Student: The target is a RelE/ParE family toxin from a type II toxin-antitoxin system of Eubacteriales: MAYSVIMLPAAEEDYREILRYLDRRFESPQAIRTLNQRLREALENLRETPRMYAFSTDEVLRQRGYHKFLIGNYVVLFQIDETNQVVEIYRIFHGSQNYAKYL

The starting design is an antibody Fv, numbered sequentially along each chain: VH: EVKLVESGGGLVQPGGSLRLACATSGFNFKFFVMSWVRQPPGKALEWLGFIRSERQGSTTEYSASVKGRFTISRDNSQSSLYLQMNTLRAEDSATYYCARYADWPFWNLAYWGQGTLVTVSA VL: DIVMTQSPSSLAVSAGEKVTMNCKSSQSLLDRAIQEYLLAWYQQKPGQSPKLLIYWGDDRASGVPDRFTGSGSGTDFALTISSVQAEDLAVYYCKQSLNGITFGGGTKLEIK

Folding the sequences together gives this model.
Amino acid sequence: MAYSVIMLPAAEEDYREILRYLDRRFESPQAIRTLNQRLREALENLRETPRMYAFSTDEVLRQRGYHKFLIGNYVVLFQIDETNQVVEIYRIFHGSQNYAKYL
Amino acid sequence: EVKLVESGGGLVQPGGSLRLACATSGFNFKFFVMSWVRQPPGKALEWLGFIRSERQGSTTEYSASVKGRFTISRDNSQSSLYLQMNTLRAEDSATYYCARYADWPFWNLAYWGQGTLVTVSA
Amino acid sequence: DIVMTQSPSSLAVSAGEKVTMNCKSSQSLLDRAIQEYLLAWYQQKPGQSPKLLIYWGDDRASGVPDRFTGSGSGTDFALTISSVQAEDLAVYYCKQSLNGITFGGGTKLEIK
């Protein structure tokens, strides 16, 4: 059975901030469209097989039940709600950030 | 399987009121933005408005054509969407669809009910 | 308000033929933040509810056959069916979602 994937408001804002940064820094529509495609593909994987992505390697986040996957240099943090068959995408950070502090 | 079933359509007089319901199943309703879309017989689709998810506060927005006359509401415990239509006019005669937005990218109406017919006639 | 204009209003073709129908918006549908065109195509077969075919101008929705192709940019968009089949008998609607939601008037496709 497929899961529903829900992008939480904070994750939506995180993603829009990332796209605004890429637009300002590089002025490259292709970079943005490539990231959109990578996210789309990852969301399809989440709908079918959400557990294919590992728990976060950060000990605090792992204990709180966060999984992660990458799109380019960005880390997407999510949780699986088995009861509701929903994957909730919580935040999207650059891979160099210390993102545990912002959760 | 995602299912949306509209009900409550029928014949009503101009100036009257009618309440439509949309029973949903096969997905966790409270997490999704929902819309009503209508289609007069033989004419184009017209978006009416949406209601945001529970987490987003279930806030609503409406098209100019129905703002002030129509109210969208939801009962998340019953997985049901509603459309309250007041001050009905002949031009409100249409098939009314409930629809669910895609989870991502947003603003695409990925799932539709079969519709319920509303006829406003003297 | 963004006006959506579809052409032709109807057309009839034989099975196996290629069909192109057009959608024009009164302003560009480019969302600068996401660099995608917020244009979608819907298929409505007789007696049925609409079905999403294409989003972001040229991305096929899940389960949509390869013969359906979206194209275009700016204000001018097209839906092409490379080899029309009998089950493609429908009205096709374009829809913008850049500012509110507006559907076009539709293009009715008939199969001879």
């Amino acid at each position: 059975m497929a899961y529903s994937v829900i992008m939480l408001p904070a994750a939506e804002e995180d993603y829009r901030e990332i796209l605004r940064y890429l637009d300002r820094r590089f002025e490259s529509p292709q970079a943005i469209r490539t990231l959109n495609q990578r996210l789309r593909e990852a969301l399809e994987n989440l709908r079918e097989t959400p557990r294919m992505y590992a728990f976060s390697t950060d000990e605090v986040l792992r204990q709180r039940g966060y999984h992660k996957f990458l799109i380019g240099n960005y880390v997407v943090l999510f949780q699986i709600d088995e009861t509701n068959q929903v994957v909730e995408i919580y935040r999207i950070f650059h891979g160099s950030q210390n993102y545990a502090k912002y959760l | 399987e995602v299912k949306l079933v509209e009900s409550g359509g029928g014949l009503v007089q101009p100036g009257g009121s009618l309440r439509l319901a949309c029973a949903t199943s096969g997905f966790n309703f409270k997490f999704f933005v929902m819309s009503w879309v209508r289609q007069p017989p033989g004419k184009a689709l017209e978006w009416l408005g949406f209601i945001r998810s529970e987490r987003q506060g279930s806030t609503t927005e409406y098209s100019a054509s129905v703002k002030g006359r129509f109210t969208i509401s939801r009962d998340n415990s019953q997985s049901s969407l509603y459309l309250q239509m007041n001050t009905l006019r002949a031009e409100d005669s249409a098939t009314y669809y409930c629809a669910r937005y895609a989870d991502w990218p947003f603003w695409n109406l990925a799932y539709w009910g079969q519709g319920t017919l509303v006829t406003v006639s003297a | 308000d963004i006006v959506m204009t579809q052409s032709p209003s109807s057309l009839a073709v034989s099975a196996g033929e290629k069909v192109t129908m057009n959608c024009k918006s009164s302003q560009s549908l480019l969302d600068r933040a996401i660099q995608e065109y917020l244009l979608a195509w819907y298929q409505q077969k007789p007696g049925q509810s609409p079905k999403l075919l294409i989003y972001w101008g040229d991305d096929r929705a899940s389960g949509v056959p390869d013969r359906f192709t979206g194209s275009g940019s700016g204000t001018d968009f097209a839906l092409t069916i490379s080899s029309v089949q009998a089950e493609d008998l429908a009205v096709y609607y374009c829809k913008q979602s850049l500012n509110g939601i507006t559907f076009g008037g539709g293009t009715k496709l008939e199969i001879k």

How does it sit on the toxin?

Tutor: It has no reliable placement, so we can't assign it contacts. All structures and binding effects here are computed predictions, not experimental findings.

Student: Consider VH p.Arg55Glu in CDR-H2, where the arginine has no known partner. Does it raise, lower, or preserve predicted binding?

Tutor: It lowers it. The charge is reversed, but the placement stays uncertain, so contacts can't tell us why.

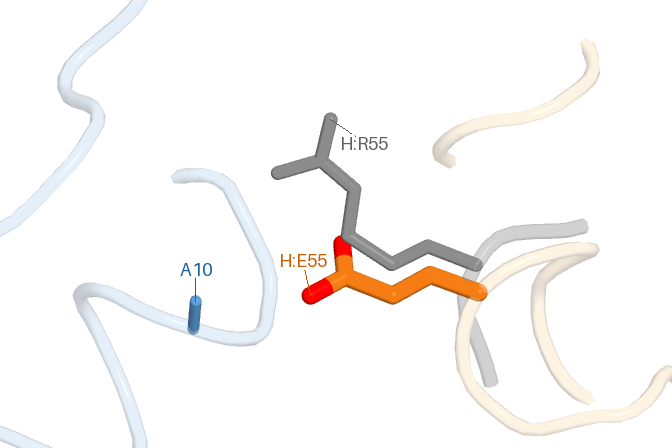
VH p.Arg55Glu near target Ala10, with the old binder laid onto the new pose, the old side chain gray, the new one orange and target residues blue. The close-ups each come from a single predicted structure, whose polar contacts are dashed; the description keeps to bonds found in a majority of the models.

Student: Before I put VH p.Phe32Tyr on the order sheet, does it hurt? This CDR-H1 ring has no assigned contacts either.

Tutor: Yes, predicted binding suffers. The ring gains a hydroxyl, and the Fv remains unsettled.

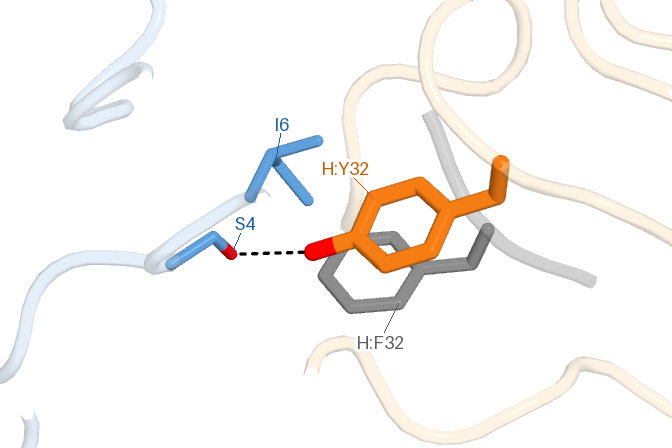
VH p.Phe32Tyr with target Ser4 and Ile6.

Student: Would VH p.Phe32Trp plus VL p.Gln35Met in CDR-L1, both without known partners, compromise the hold?

Tutor: Yes, the modelled hold weakens, again without a dependable pose. We can't separate the larger ring's effect from the lost amide's.

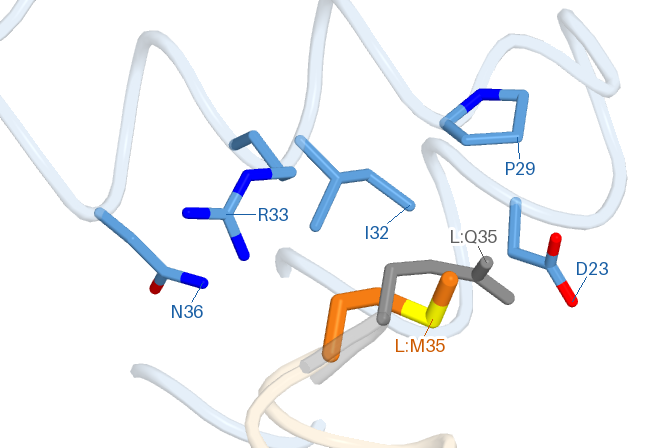
VL p.Gln35Met with target Pro29, Ile32, Arg33 and Asn36.

Student: Do VH p.Asp103Asn and p.Trp104Phe make a better binder? Their CDR-H3 contacts are also undetermined.

Tutor: No, a worse one is predicted. A charge goes and a ring shrinks together, and no clear placement emerges to apportion blame.

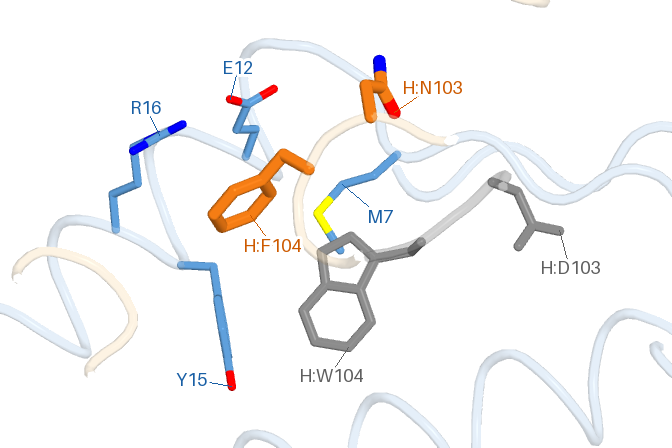
VH p.Asp103Asn and p.Trp104Phe near target Met7, Glu12, Tyr15 and Arg16, with the old binder laid onto the new pose.

Student: Does VH p.Phe106His, at another unplaced CDR-H3 residue, cost us anything?

Tutor: Yes, some predicted binding is lost. Histidine is more polar, but the pose is too doubtful to confirm that as the cause.

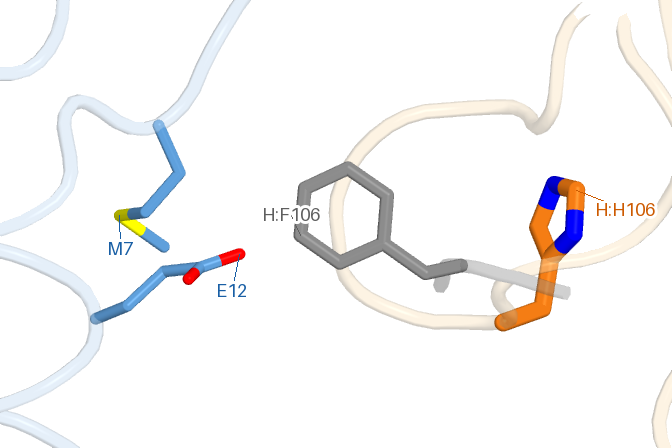
VH p.Phe106His with target Met7 and Glu12.

Student: Consider VH p.Trp104His alone, with the tryptophan's partners still unknown. Which way does it go?

Tutor: Predicted binding falls, and the placement stays unresolved. Both designs with a smaller ring here fare worse, hinting that its size matters.

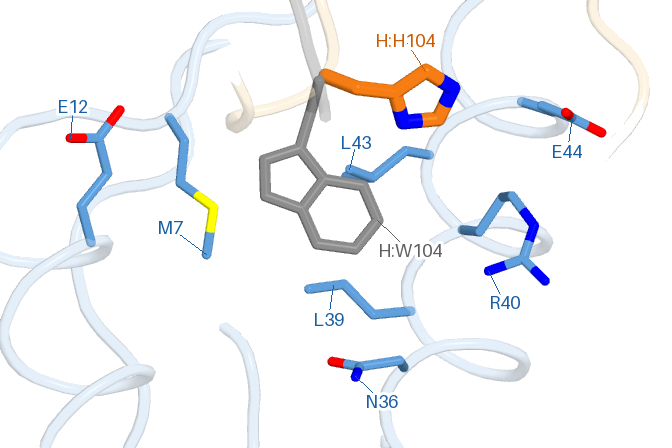
VH p.Trp104His with target Met7, Glu12, Leu39, Arg40 and Leu43.

Student: Before I order VL p.Asp31Phe in CDR-L1 with VL p.Asp59Phe in CDR-L2, do they hurt? Neither aspartate has an established contact.

Tutor: Yes, the prediction worsens. Two acids become aromatics without settling the Fv, and either could be responsible.

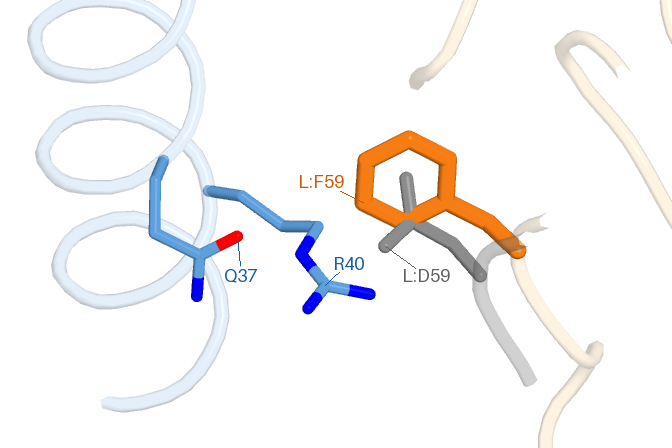
VL p.Asp59Phe with target Gln37 and Arg40.

Student: Would replacing just the first of those unassigned aspartates, with VL p.Asp31Leu, compromise the hold?

Tutor: Yes, it is expected to. There is still no trustworthy pose, though both designs lacking this acid do worse, so its charge may be useful. The start remains the running best.

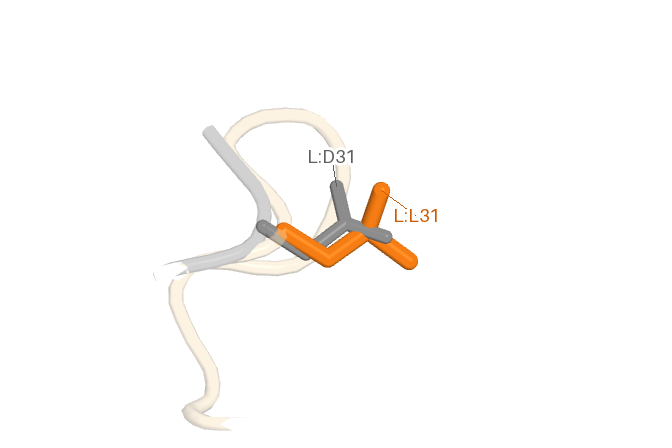
VL p.Asp31Leu, with the old binder laid onto the new pose and no target residue close enough to draw.

Student: Does VL p.Ile34Phe make a better binder? This CDR-L1 isoleucine has no known partner.

Tutor: Yes, a far better one is predicted, and the Fv now has a defined placement. The phenylalanine rests against the target's helical Tyr15, Arg16 and Leu19, while its backbone hydrogen-bonds to target Asn36. A broad, flat ring probably covers that patch better than branched isoleucine, anchoring the loop. This becomes the running best.

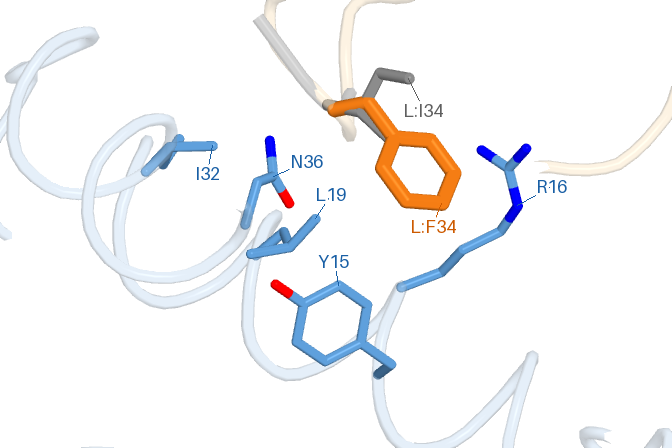
VL p.Ile34Phe with target Tyr15, Arg16, Leu19 and Asn36.

Student: In that design VL Asp59 forms a salt bridge with target Arg40. Does VL p.Asp59Ile cost us anything?

Tutor: No, predicted binding gains greatly, and we carry it forward. Isoleucine lies against Arg40, as framework VL Tyr55 now does, and the backbone of VH Trp104 gains a hydrogen bond to target Arg47. Arginine has a long nonpolar stem, and covering it may be worth more than an exposed salt bridge. The earlier phenylalanine here came with another mutation in an unsettled design, so it isn't a fair comparison.

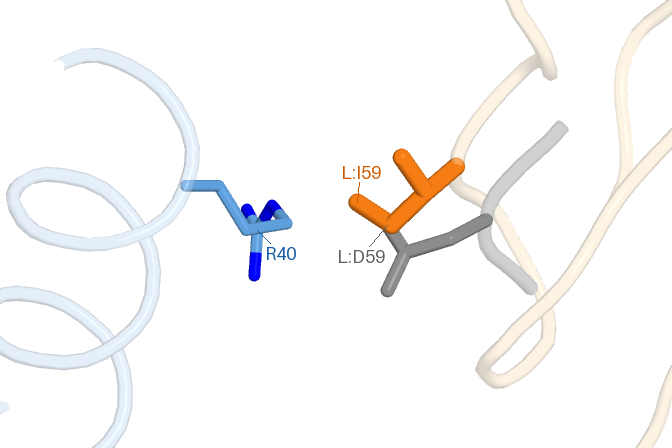
VL p.Asp59Ile with target Arg40.

Student: Consider VH p.Asn28Ala with VH p.Asp103Glu. Asn28 in CDR-H1 touches and hydrogen-bonds to target Asn84. Asp103 touches target Val5, hydrogen-bonds to its backbone and pairs with Arg47. Is binding raised, lowered, or preserved?

Tutor: Raised, in the prediction, giving a new running best. Ala28 only grazes Asn84 and Val86. Glu103 loses the hydrogen bond but keeps the salt bridge and lies along the target strand at Ser4 and Val5.

Elsewhere, VH Gln56 meets target Pro9, and VH Trp104 reaches Tyr15 while losing its backbone bond to Arg47. VL Trp56 leaves target Arg40. The longer acid may let CDR-H3 settle differently, but neither mutation is isolated, so the credit is shared.

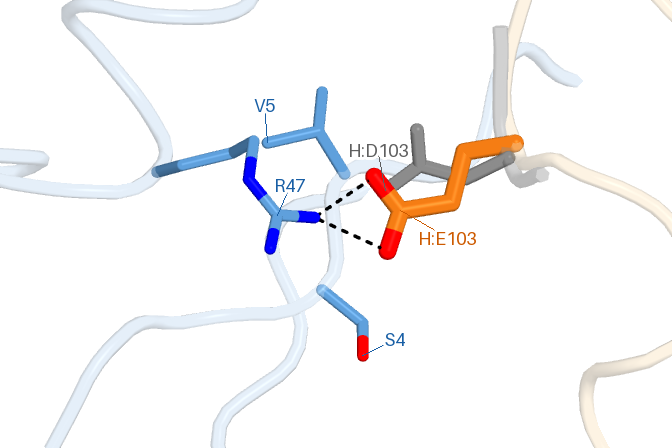
VH p.Asp103Glu with target Ser4, Val5 and Arg47.

Student: VH Phe31 in CDR-H1 sits against target Ile6, Asn84, Val86 and Glu88. Before I order VH p.Phe31Tyr, does it hurt?

Tutor: No, it's predicted to be essentially neutral. Tyrosine keeps those contacts and adds a hydrogen bond to target Asp81, which perhaps only repays the cost of taking the polar groups out of water. We keep phenylalanine.

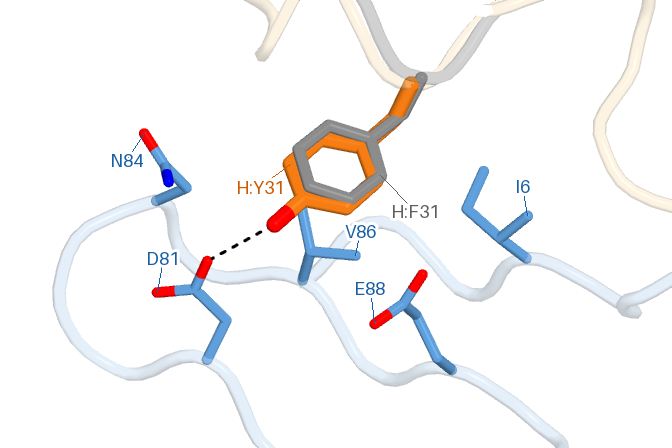
VH p.Phe31Tyr with target Ile6, Asp81, Asn84, Val86 and Glu88.

Student: VH Ser58 in CDR-H2 makes no lasting contact. Would VH p.Ser58Gly compromise the hold?

Tutor: Unlikely; the modelled hold stays about the same. Glycine doesn't engage the target either, so there is presumably little at stake. Serine stays.

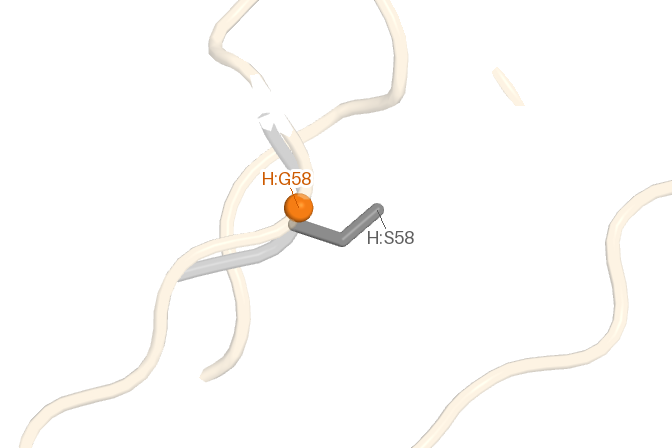
VH p.Ser58Gly, with no target residue close enough to draw.

Student: Nearby, VH Gln56 leans on target Pro9. Does VH p.Gln56Tyr make a better binder?

Tutor: No, the prediction is worse. Tyrosine still touches Pro9, and aromatic rings often suit proline, so the contacts don't explain the decline.

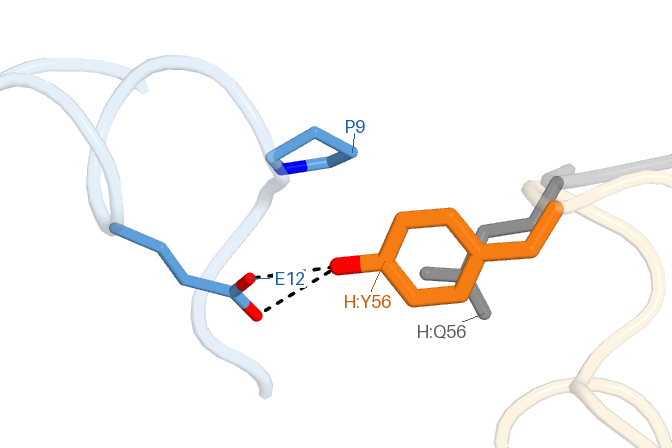
VH p.Gln56Tyr with target Pro9 and Glu12.

Student: VH Pro105 in CDR-H3 has no steady partner on the target. Does VH p.Pro105Phe cost us anything?

Tutor: Yes, predicted binding drops. The new ring finds no steady partner, while neighbouring VH Trp104 picks up target Val5 but loses Met7, Tyr15 and Leu39. Proline's rigidity probably shapes the loop so that the tryptophan sits properly.

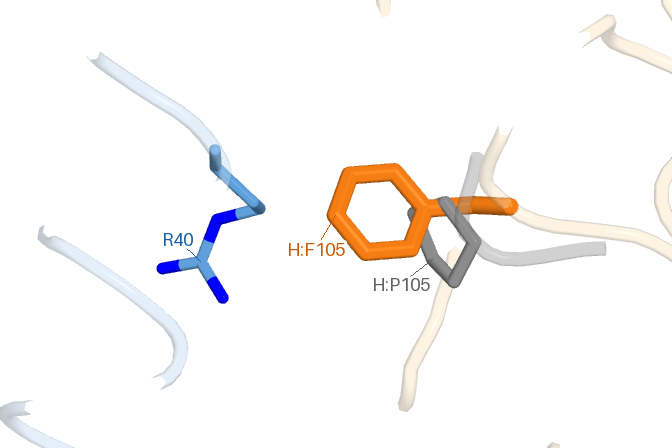
VH p.Pro105Phe with target Arg40.

Student: Consider VL p.Ala33Asp in CDR-L1, where alanine just brushes target Arg16, Leu19, Arg20 and Ile32. What happens to binding?

Tutor: It's roughly preserved in the model. Aspartate contacts Arg16 and Arg20 and forms salt bridges with both, while VH Gln56 loses target Pro9. Water competes for exposed charges, so the new pairs may earn little overall. We keep alanine.

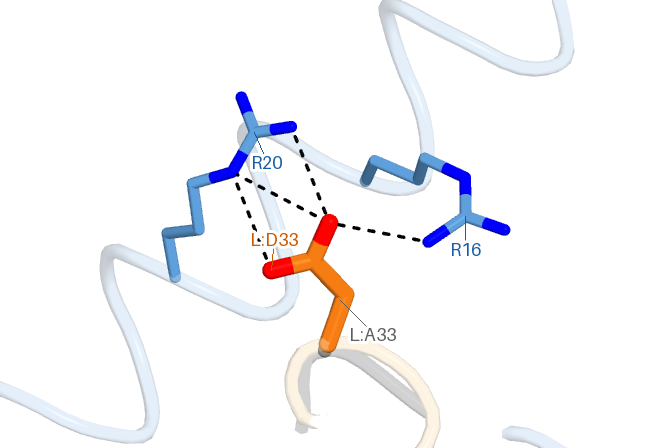
VL p.Ala33Asp with target Arg16 and Arg20.

Student: Back to VH Phe31, against target Ile6, Asn84, Val86 and Glu88. Before I order VH p.Phe31Thr, does it hurt?

Tutor: Yes, predicted binding suffers. Threonine retains only Ile6, and VL Trp56 returning to target Arg40 doesn't compensate. Since tyrosine is tolerated, spanning this patch seems to take a ring's breadth.

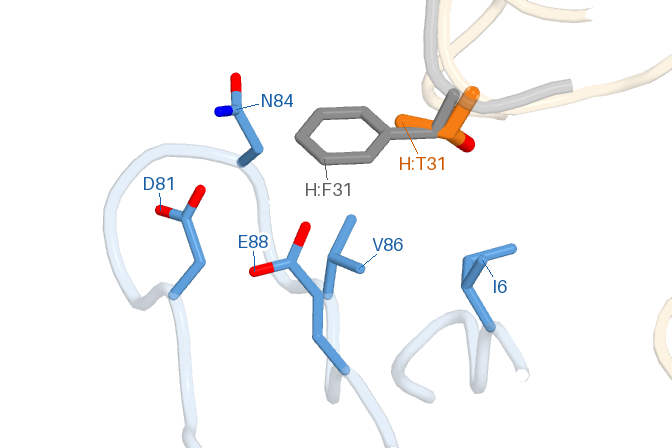
VH p.Phe31Thr with target Ile6, Asn84, Val86 and Glu88.

Student: VL Phe34 covers target Tyr15, Arg16 and Leu19, with its backbone bonded to Asn36. Would VL p.Phe34Ser compromise the hold?

Tutor: Yes, the computed hold loosens. The backbone bond survives and VL Trp56 again meets target Arg40, but the side-chain packing disappears. With isoleucine also inferior, the ring itself appears to matter.

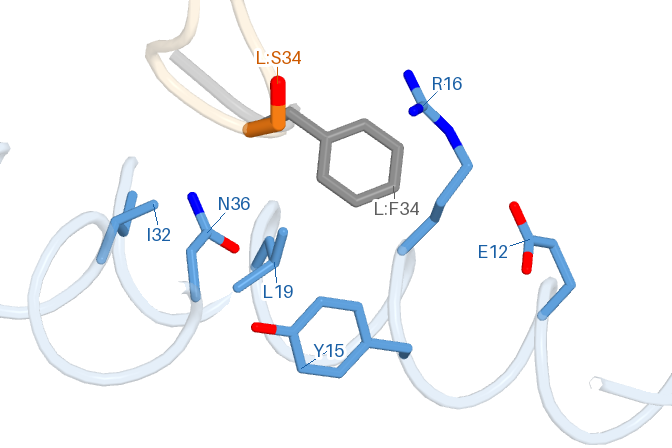
VL p.Phe34Ser with target Tyr15, Arg16, Leu19 and Asn36.

Student: Which design comes out best overall?

Tutor: The one carrying VH p.Asn28Ala and p.Asp103Glu with VL p.Ile34Phe and p.Asp59Ile. It is predicted to bind far better than the start, with a confidently modelled interface: VH: EVKLVESGGGLVQPGGSLRLACATSGFAFKFFVMSWVRQPPGKALEWLGFIRSERQGSTTEYSASVKGRFTISRDNSQSSLYLQMNTLRAEDSATYYCARYAEWPFWNLAYWGQGTLVTVSA VL: DIVMTQSPSSLAVSAGEKVTMNCKSSQSLLDRAFQEYLLAWYQQKPGQSPKLLIYWGDIRASGVPDRFTGSGSGTDFALTISSVQAEDLAVYYCKQSLNGITFGGGTKLEIK

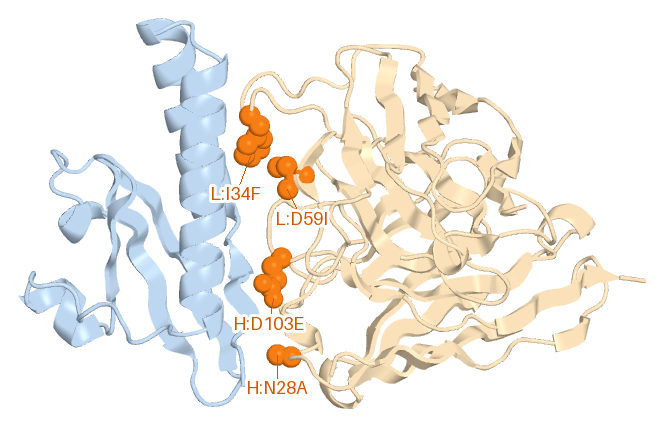
The whole final complex, with the target pale blue, the binder pale orange and side chains that differ from the start as orange spheres.

Student: So what does this target want from a binder?

Tutor: The predictions favor aromatic rings on its nonpolar patches. VL Phe34 covers the helix at target Tyr15, Arg16 and Leu19. VH Trp104 spans target Met7, Tyr15, Leu39, Arg40 and Leu43 and hydrogen-bonds to Glu12, with VH Phe106 alongside on Met7 and Glu12. Over the strands, VH 31 takes phenylalanine or tyrosine, and VH Phe32 meets target Ser4 and Ile6.

They also favor particular charge pairs: VL Asp31 with target Arg16, VH Arg55 with target Glu88, and VH Glu103 with target Arg47. The first two may explain those early losses. Target Arg40, however, seems better served by nonpolar cover from VL Ile59 and Tyr55.

They argue against shrinking the anchoring rings, altering VH Phe32, putting tyrosine at VH 56, or replacing VH Pro105 with a bulky ring. An extra hydrogen bond or salt bridge at the rim need not improve predicted binding, so the priority is keeping the aromatic side chains seated.